# Substitutions in an antibody Fv modelled against a DUF370 protein

The target was a DUF370 domain-containing protein from a Bacillota bacterium: MFLHLGGSTIIPAEEVIMILDLKSARQSKITMELISLLEAEGMIAEASPGVHKSLTITDDKAYLSPISSVTLKNRLHFWLGSEKEG

The starting binder was an antibody Fv: VH: EVQLVESGGGLVQPGRSLRLSCTTSGFILRYFEISWFRQAPGKGLEWVGFIRSKKRGGTAEYAAFVKGRFTISRDDSRSIAYLQMTSLKPEDTAVYYCSRLDLIFYAFLYWGQGTLVTVSS VL: DILMTQTPLSLSVTPGQPASISCKSSQSLLNSNGTNILYWYLQKPGQSPQLLIYEGSDRFSGVPERFSGSGSGTDFTLKIRRVEAEDVGVYYCMQLFQNPPTFGQGTKVEIK

Predicted structure:
Amino acid sequence: MFLHLGGSTIIPAEEVIMILDLKSARQSKITMELISLLEAEGMIAEASPGVHKSLTITDDKAYLSPISSVTLKNRLHFWLGSEKEG
Amino acid sequence: EVQLVESGGGLVQPGRSLRLSCTTSGFILRYFEISWFRQAPGKGLEWVGFIRSKKRGGTAEYAAFVKGRFTISRDDSRSIAYLQMTSLKPEDTAVYYCSRLDLIFYAFLYWGQGTLVTVSS
Amino acid sequence: DILMTQTPLSLSVTPGQPASISCKSSQSLLNSNGTNILYWYLQKPGQSPQLLIYEGSDRFSGVPERFSGSGSGTDFTLKIRRVEAEDVGVYYCMQLFQNPPTFGQGTKVEIK
Repeated sequence: MFLHLGGSTIIPAEEVIMILDLKSARQSKITMELISLLEAEGMIAEASPGVHKSLTITDDKAYLSPISSVTLKNRLHFWLGSEKEG
Repeated sequence: EVQLVESGGGLVQPGRSLRLSCTTSGFILRYFEISWFRQAPGKGLEWVGFIRSKKRGGTAEYAAFVKGRFTISRDDSRSIAYLQMTSLKPEDTAVYYCSRLDLIFYAFLYWGQGTLVTVSS
Repeated sequence: DILMTQTPLSLSVTPGQPASISCKSSQSLLNSNGTNILYWYLQKPGQSPQLLIYEGSDRFSGVPERFSGSGSGTDFTLKIRRVEAEDVGVYYCMQLFQNPPTFGQGTKVEIK
């Protein structure tokens, strides 16, 4: 099962560790310190260029997406719920 | 701890060439694009051009007024970006800045102190 | 290219009084996801530009609450509720909606 993050960026849903709302993250000193380190080390990728609404953290990289964290979390929960019911 | 430092500015005669350097630290340059800006004495800020990260092709784009005379390049192993200026004109007299686009804010947060280029006889 | 027009180009303000700077763009800066890709920078004398406002209205970290950005589309305003001596410098609006990035002409703010 794959999670579509915008543009041509698709990741395996099972690799998702967490999905952050960028507006909230920008207001947290601790969160921004961690994100800034990831950015400086080249571990942040853009799903598409421009202004983003969410950051999806995986084992390998973190992905900036124009899709809201709520939307992405709903898509991920549906996937997990379908697998569980199956 | 992200830092950019411009160097290589100075006084040059019209028609000559000059290479500016943007020395970076606190991040791994190959993952980032670098933009150059300039500001003529007493004037506003103006974008000169940028060079994409190597992953995005490593290609450069330029403002219309400098295309053909300036070349932006990068040496990711040394963490340096360059602005090669040729056929310099008095109108190119300015403080030149390099800047890194921040992806989280999608904004130019990190600027060097600038280096002055004066083109005069 | 997107033309960015600032007014006024110069302000002389008594300390403690408000200041207001207008920025108009030649086309809308409103992104399809509802975000204005418009910035305000301050360049203090002898310094590099520093970010004040991003996304049209959001204050960058550490920017005093006396600064506020407003507007959408083509019309934007930066307000300083009570100008302080440290606020002197040149204010620029700037867009990243499309290449090339472009700046307004700048508004010089001085204390009278």

Residues are numbered sequentially along each chain. All structures and outcomes were computed; none was measured experimentally.

In the starting model, heavy CDR-H3 lay against target Arg26, Met32, Ile35 and Glu39 in helices and Glu46 and Leu64 in strands. Heavy CDR-H1 covered target residues 39–42, while the light chain met target Arg26, Val51 and Lys53. Each mutant was compared with the template, the best design up to that point.

## 1. Heavy Leu101→Asp/heavy Ile104→Pro/light Asn33→Gln

This mutant ranked far worse and could not be placed reliably on the target. Heavy Ile104 had contacted target Met32, Ile35 and Leu64 and formed a backbone hydrogen bond to target Arg26. Proline may have distorted that backbone, and heavy Asp101 put an acid where leucine had grazed target Glu39. Light Asn33 had hydrogen-bonded to target Val51 and Lys53.

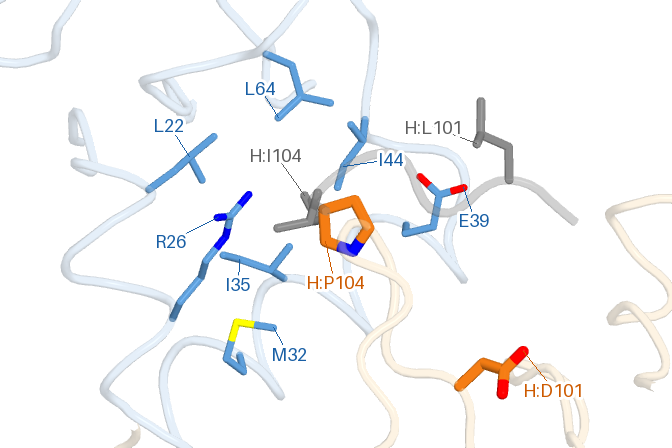
Heavy Ile104→Pro/Leu101→Asp near target Arg26, Met32 and Glu39, with old side chains gray, new ones orange and target residues blue. These views use one predicted model apiece and draw its polar contacts as dashes; the text goes by what most predictions agree on, which may be fewer bonds.

## 2. Heavy Arg30→Gly/heavy Ile104→Val

Predicted binding was essentially unchanged, and the template stayed. Heavy position 30 had no persistent target contact with either residue. The shorter heavy Val104 kept the bond to target Arg26 and contact with Met32 but no longer reached Ile35 or Leu64. Heavy Tyr31 also lost target Glu41.

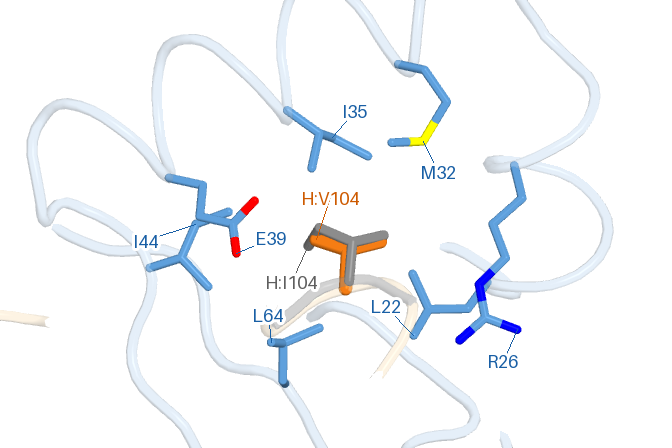
Heavy Ile104→Val with target Arg26, Met32, Ile35 and Leu64.

## 3. Heavy Ile104→Val/heavy Phe105→Ser/light Asn33→Ala

The result was a large predicted loss, with no dependable binding geometry. Heavy Phe105 had rested against target Arg26 and Met32, a surface serine is too small to cover, and light Ala33 lacked asparagine's hydrogen-bonding amide. Since heavy Val104 had just been tolerated, these two substitutions were the likelier causes.

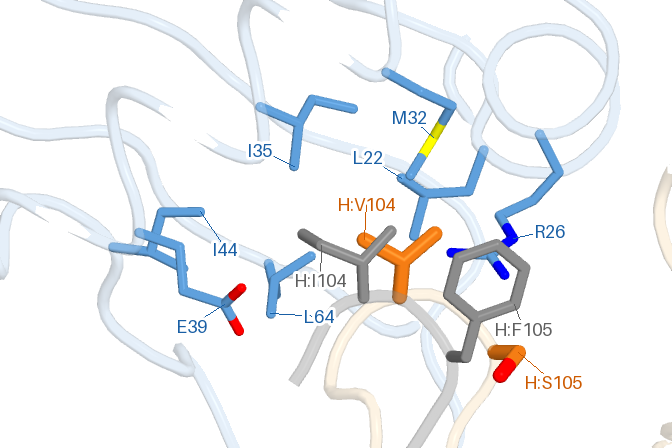
Heavy Ile104→Val/Phe105→Ser with target Arg26, Met32 and Ile35.

## 4. Heavy Asp102→Glu/light Tyr54→Asn

Predicted binding was reduced. Heavy Glu102, like aspartate, left a negative charge beside target Glu39. At light framework position 54, asparagine only brushed target Arg26, against which the tyrosine had lain. Heavy Phe27 and Ile28 also lost their contacts with target Ala40.

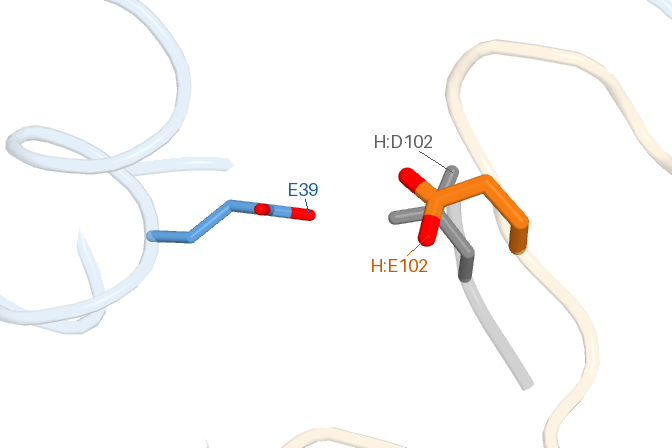
Heavy Asp102→Glu beside target Glu39.

## 5. Heavy Phe105→Leu/light Asn33→Lys

The mutant ranked worse. Heavy Leu105 still met target Arg26 but missed Met32. In CDR-L1, light Lys33 kept the backbone hydrogen bond to target Lys53 but lost the packing there and the bond to target Val51. Either thinned patch could account for the decline.

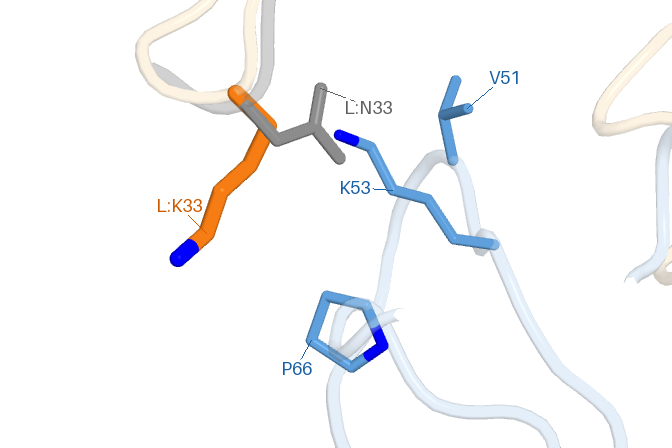
Light Asn33→Lys with target Val51, Lys53 and Pro66.

## 6. Heavy Leu103→Trp/light Asn33→Gln

This pair gave a predicted gain and became the template. Heavy Leu103 had contacted target Glu46 and made a backbone hydrogen bond to Glu39. Tryptophan gave up that bond but spread over target Ile44, Ala45, Glu46 and Leu64, a strand surface suited to a broad ring. Light Gln33 stayed against target Lys53 and hydrogen-bonded to the backbone of Pro66 instead of Val51. The added coverage apparently outweighed the loss of heavy Phe27 and Ile28 contacts at target Ala40 and Glu41.

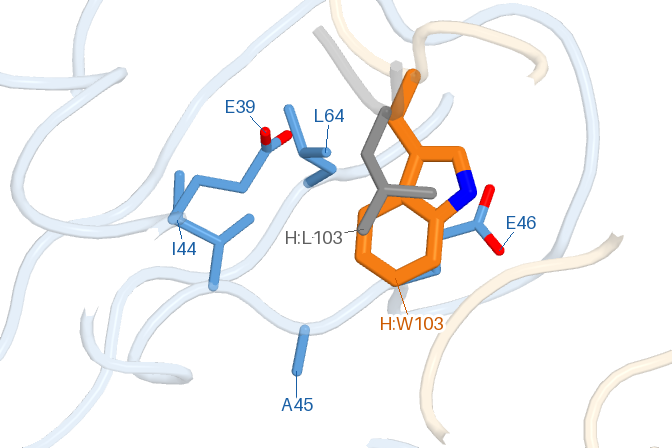
Heavy Leu103→Trp with target Ile44, Ala45, Glu46 and Leu64.

## 7. Heavy Arg100→Pro/light Tyr54→Trp

Predicted binding fell sharply, and the complex could not be modelled with confidence. Proline removed the salt bridge from heavy Arg100 to target Glu39 and may have strained the base of CDR-H3. Light Trp54 added bulk where tyrosine had met target Arg26.

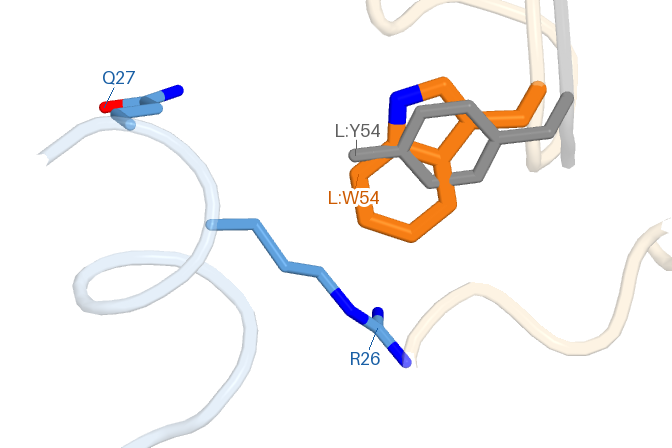
Light Tyr54→Trp with target Arg26 and Gln27.

## 8. Heavy Ile28→Tyr/light Tyr54→Trp

The mutant ranked far below the template. Heavy Tyr28 settled against target Glu41 and Gly42, which isoleucine had only skimmed, and light Trp54 retained contact with target Arg26. These contacts did not explain the loss, although tryptophan's recurrence cast suspicion on it.

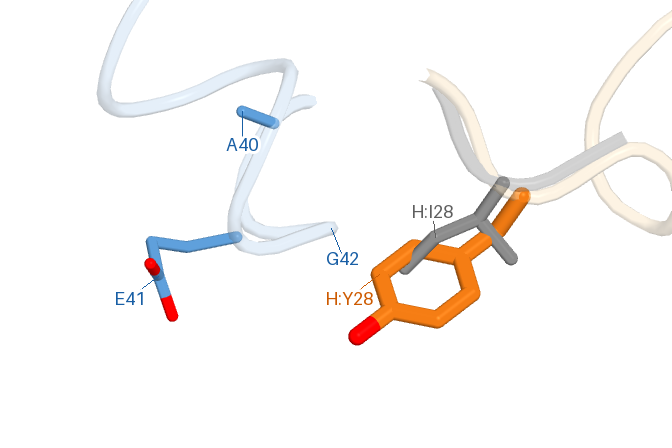
Heavy Ile28→Tyr with target Ala40, Glu41 and Gly42.

## 9. Heavy Ile104→Leu/heavy Phe105→Val/light Ser61→Gln

A large predicted loss followed, leaving the binder's placement uncertain. Heavy Ile104 had occupied a hydrophobic patch of target Leu22, Met32, Ile35 and Leu64, with heavy Phe105 alongside on Arg26 and Met32. Leucine's different branching and the missing ring may have spoiled this fit. Light Ser61 had been marginal to target Arg26.

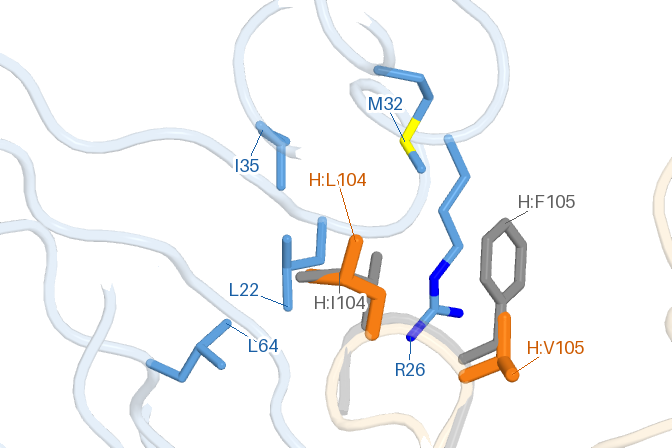
Heavy Ile104→Leu/Phe105→Val with target Leu22, Arg26, Met32, Ile35 and Leu64.

## 10. Heavy Ile104→Val

Predicted binding improved, and the substitution was carried forward. Valine preserved the backbone bond to target Arg26 and contacts with Leu22, Met32 and Ile35, while losing Leu64. The contacts alone did not explain the gain. A smaller side chain may have fitted better beside heavy Trp103, which mutant 2 lacked.

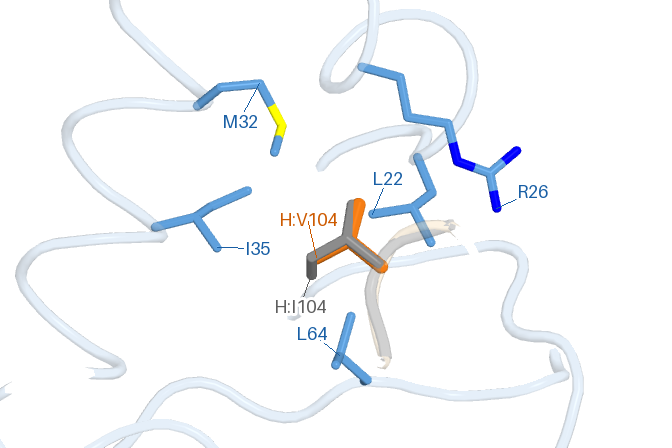
Heavy Ile104→Val with target Leu22, Met32, Ile35 and Leu64.

## 11. Heavy Trp103→Leu/heavy Val104→Ile

This double reversion ranked worse. Heavy Leu103 regained the backbone bond to target Glu39 but lost Ile44, Ala45, Leu64 and a backbone bond to His52. Heavy Ile104 exchanged target Leu22 for Leu64, and light Ile37 gained target Val51. With light Gln33 still present, the result supported the value of the heavy Trp103–Val104 pair.

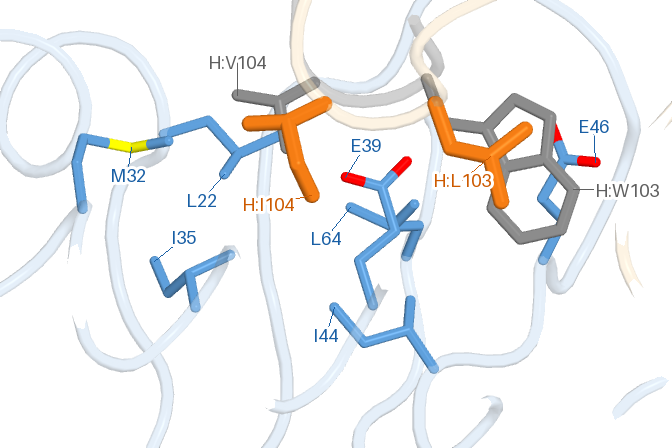
Heavy Trp103→Leu/Val104→Ile with target Leu22, Ile44, Glu46 and Leu64.

## 12. Heavy Ile28→Val/heavy Phe32→Tyr/heavy Phe108→Leu

A predicted gain made this mutant the template. Heavy Tyr32 kept phenylalanine's contact with target Glu39 and added a hydrogen bond, as its hydroxyl allows. Heavy Val28 rested on target Gly42, previously only grazed, and heavy Val104 gained target Leu64. Heavy position 108 remained outside the interface. The new bond was a plausible contributor, but no substitution was tested alone.

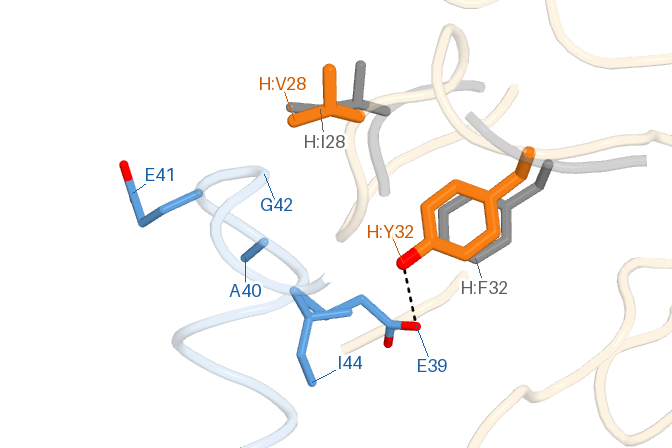
Heavy Ile28→Val/Phe32→Tyr with target Glu39, Ala40, Glu41 and Gly42.

## 13. Heavy Phe27→Tyr/heavy Val104→Lys/heavy Tyr106→Asn

Predicted binding was greatly reduced. Heavy Lys104 formed a salt bridge with target Glu39 but lost Leu22 and Leu64, bringing a charge into a hydrophobic patch. Heavy Asn106 kept target Val51 but lost Gly50, while heavy Tyr27 met target Glu39 as before. A new salt bridge from light Asp58 to target Lys23 accompanied loss of that from light Glu55 to target Arg26. The added ion pairs apparently could not compensate.

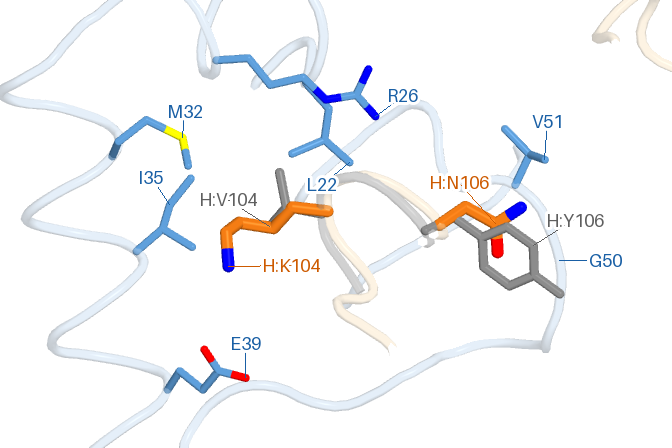
Heavy Val104→Lys/Tyr106→Asn with target Met32, Glu39, Gly50 and Val51.

## 14. Light Tyr54→Trp/light Glu55→Trp

The mutant ranked far worse and yielded no trustworthy complex. Both original residues had engaged target Arg26, tyrosine by packing and glutamate through a salt bridge. Two tryptophans removed the complementary charge and probably crowded the site.

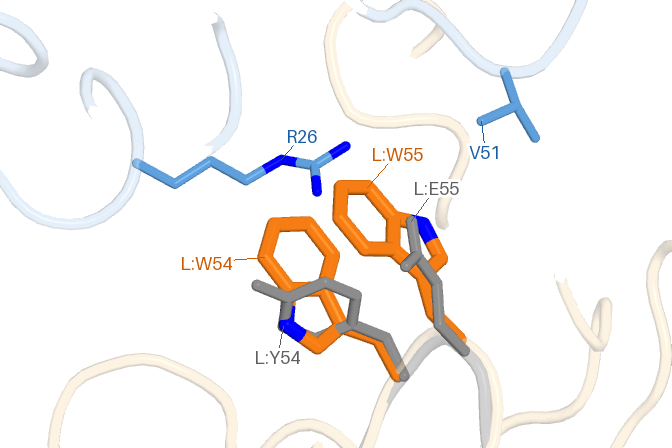
Light Tyr54→Trp/Glu55→Trp, laid onto the earlier design's pose, with target Arg26 and Val51.

## 15. Light Ser61→Ala

Predicted binding hardly moved, and the template was retained. This CDR-L2 serine had made only glancing contact with target Arg26, and alanine made none consistently, suggesting that the hydroxyl contributed little.

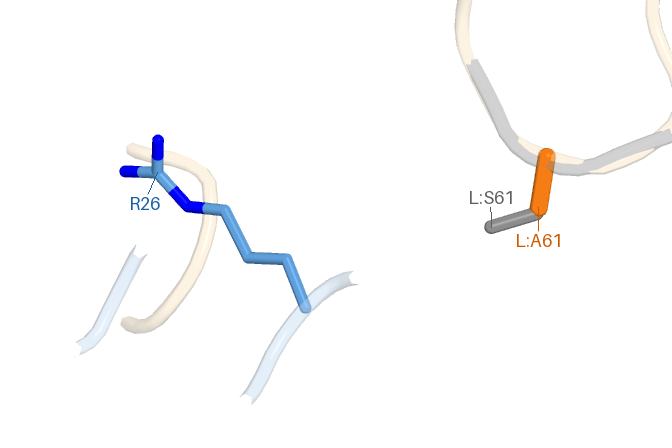
Light Ser61→Ala near target Arg26.

## 16. Heavy Tyr31→Asn/light Tyr54→Thr

These substitutions produced a predicted loss. Heavy Asn31 scarcely reached target Gly42, which tyrosine had covered, and light Thr54 no longer engaged target Arg26. Heavy Val104 also lost target Leu64. The small polar side chains probably could not replace the rings' surface.

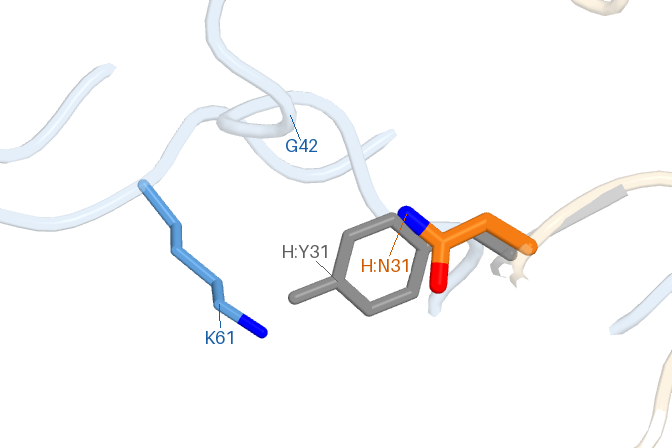
Heavy Tyr31→Asn with target Gly42 and Lys61.

## 17. Heavy Gly26→Arg/heavy Phe105→Tyr/light Tyr54→Arg

The mutant ranked below the template. Light Arg54 set a positive charge beside target Arg26, and the light Glu55 salt bridge disappeared, making repulsion a likely cause. Heavy Tyr105 kept target Arg26 and added Met32, while heavy Val104 exchanged packing against target Leu22 for Arg26. The arginine at heavy position 26 remained peripheral, near target Ala40.

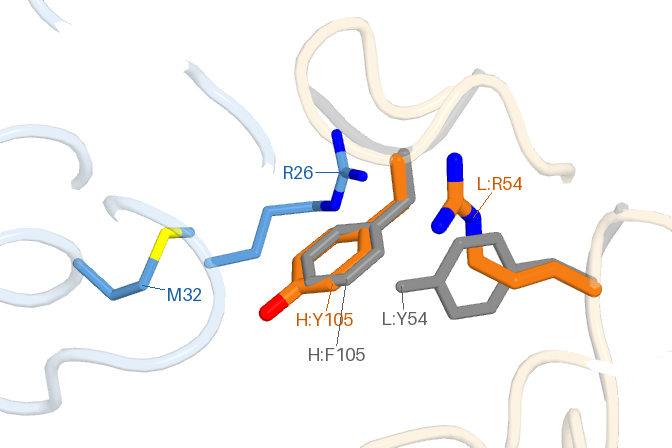
Heavy Phe105→Tyr and light Tyr54→Arg with target Arg26 and Met32.

## Final design and target preferences

Mutant 12 was the best design, ranking far better than the start with a confidently predicted interface. It carried heavy Ile28→Val/Phe32→Tyr/Leu103→Trp/Ile104→Val/Phe108→Leu and light Asn33→Gln, although light Gln33 was no longer among the steady contacts.

Final sequence: VH: EVQLVESGGGLVQPGRSLRLSCTTSGFVLRYYEISWFRQAPGKGLEWVGFIRSKKRGGTAEYAAFVKGRFTISRDDSRSIAYLQMTSLKPEDTAVYYCSRLDWVFYALLYWGQGTLVTVSS VL: DILMTQTPLSLSVTPGQPASISCKSSQSLLNSQGTNILYWYLQKPGQSPQLLIYEGSDRFSGVPERFSGSGSGTDFTLKIRRVEAEDVGVYYCMQLFQNPPTFGQGTKVEIK

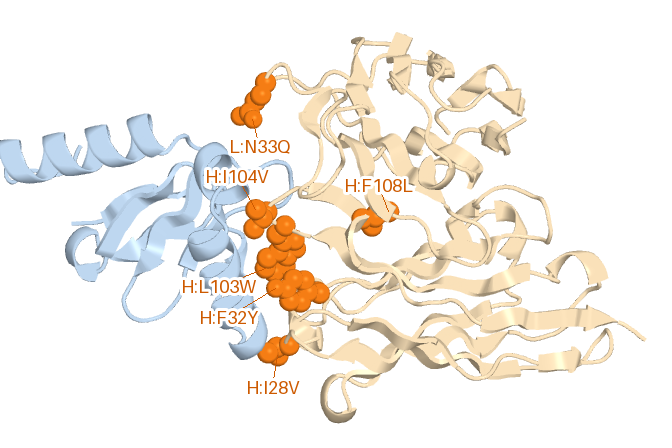
The final complex, with the target pale blue, the binder pale orange and side chains differing from the start as orange spheres.

The predictions favored a hydrophobic CDR-H3 core: a large ring at heavy 103 over target Ile44, Ala45, Glu46 and Leu64, and a compact valine at heavy 104 against target Leu22, Met32, Ile35 and Leu64. Target Arg26 was best served by heavy Phe105, light Tyr54 and the negative charge of light Glu55. Target Glu39 was matched by heavy Arg100 and the hydrogen-bonding heavy Tyr32. At the edges, heavy Val28 and Tyr31 covered target Gly42, and heavy Tyr106 covered target Gly50 and Val51.

Mostly on evidence from combined substitutions, the predictions disfavored proline in CDR-H3, charge at heavy 104, smaller side chains in place of the interface aromatics, and every tested replacement of light Tyr54, whether bulkier, smaller or positively charged.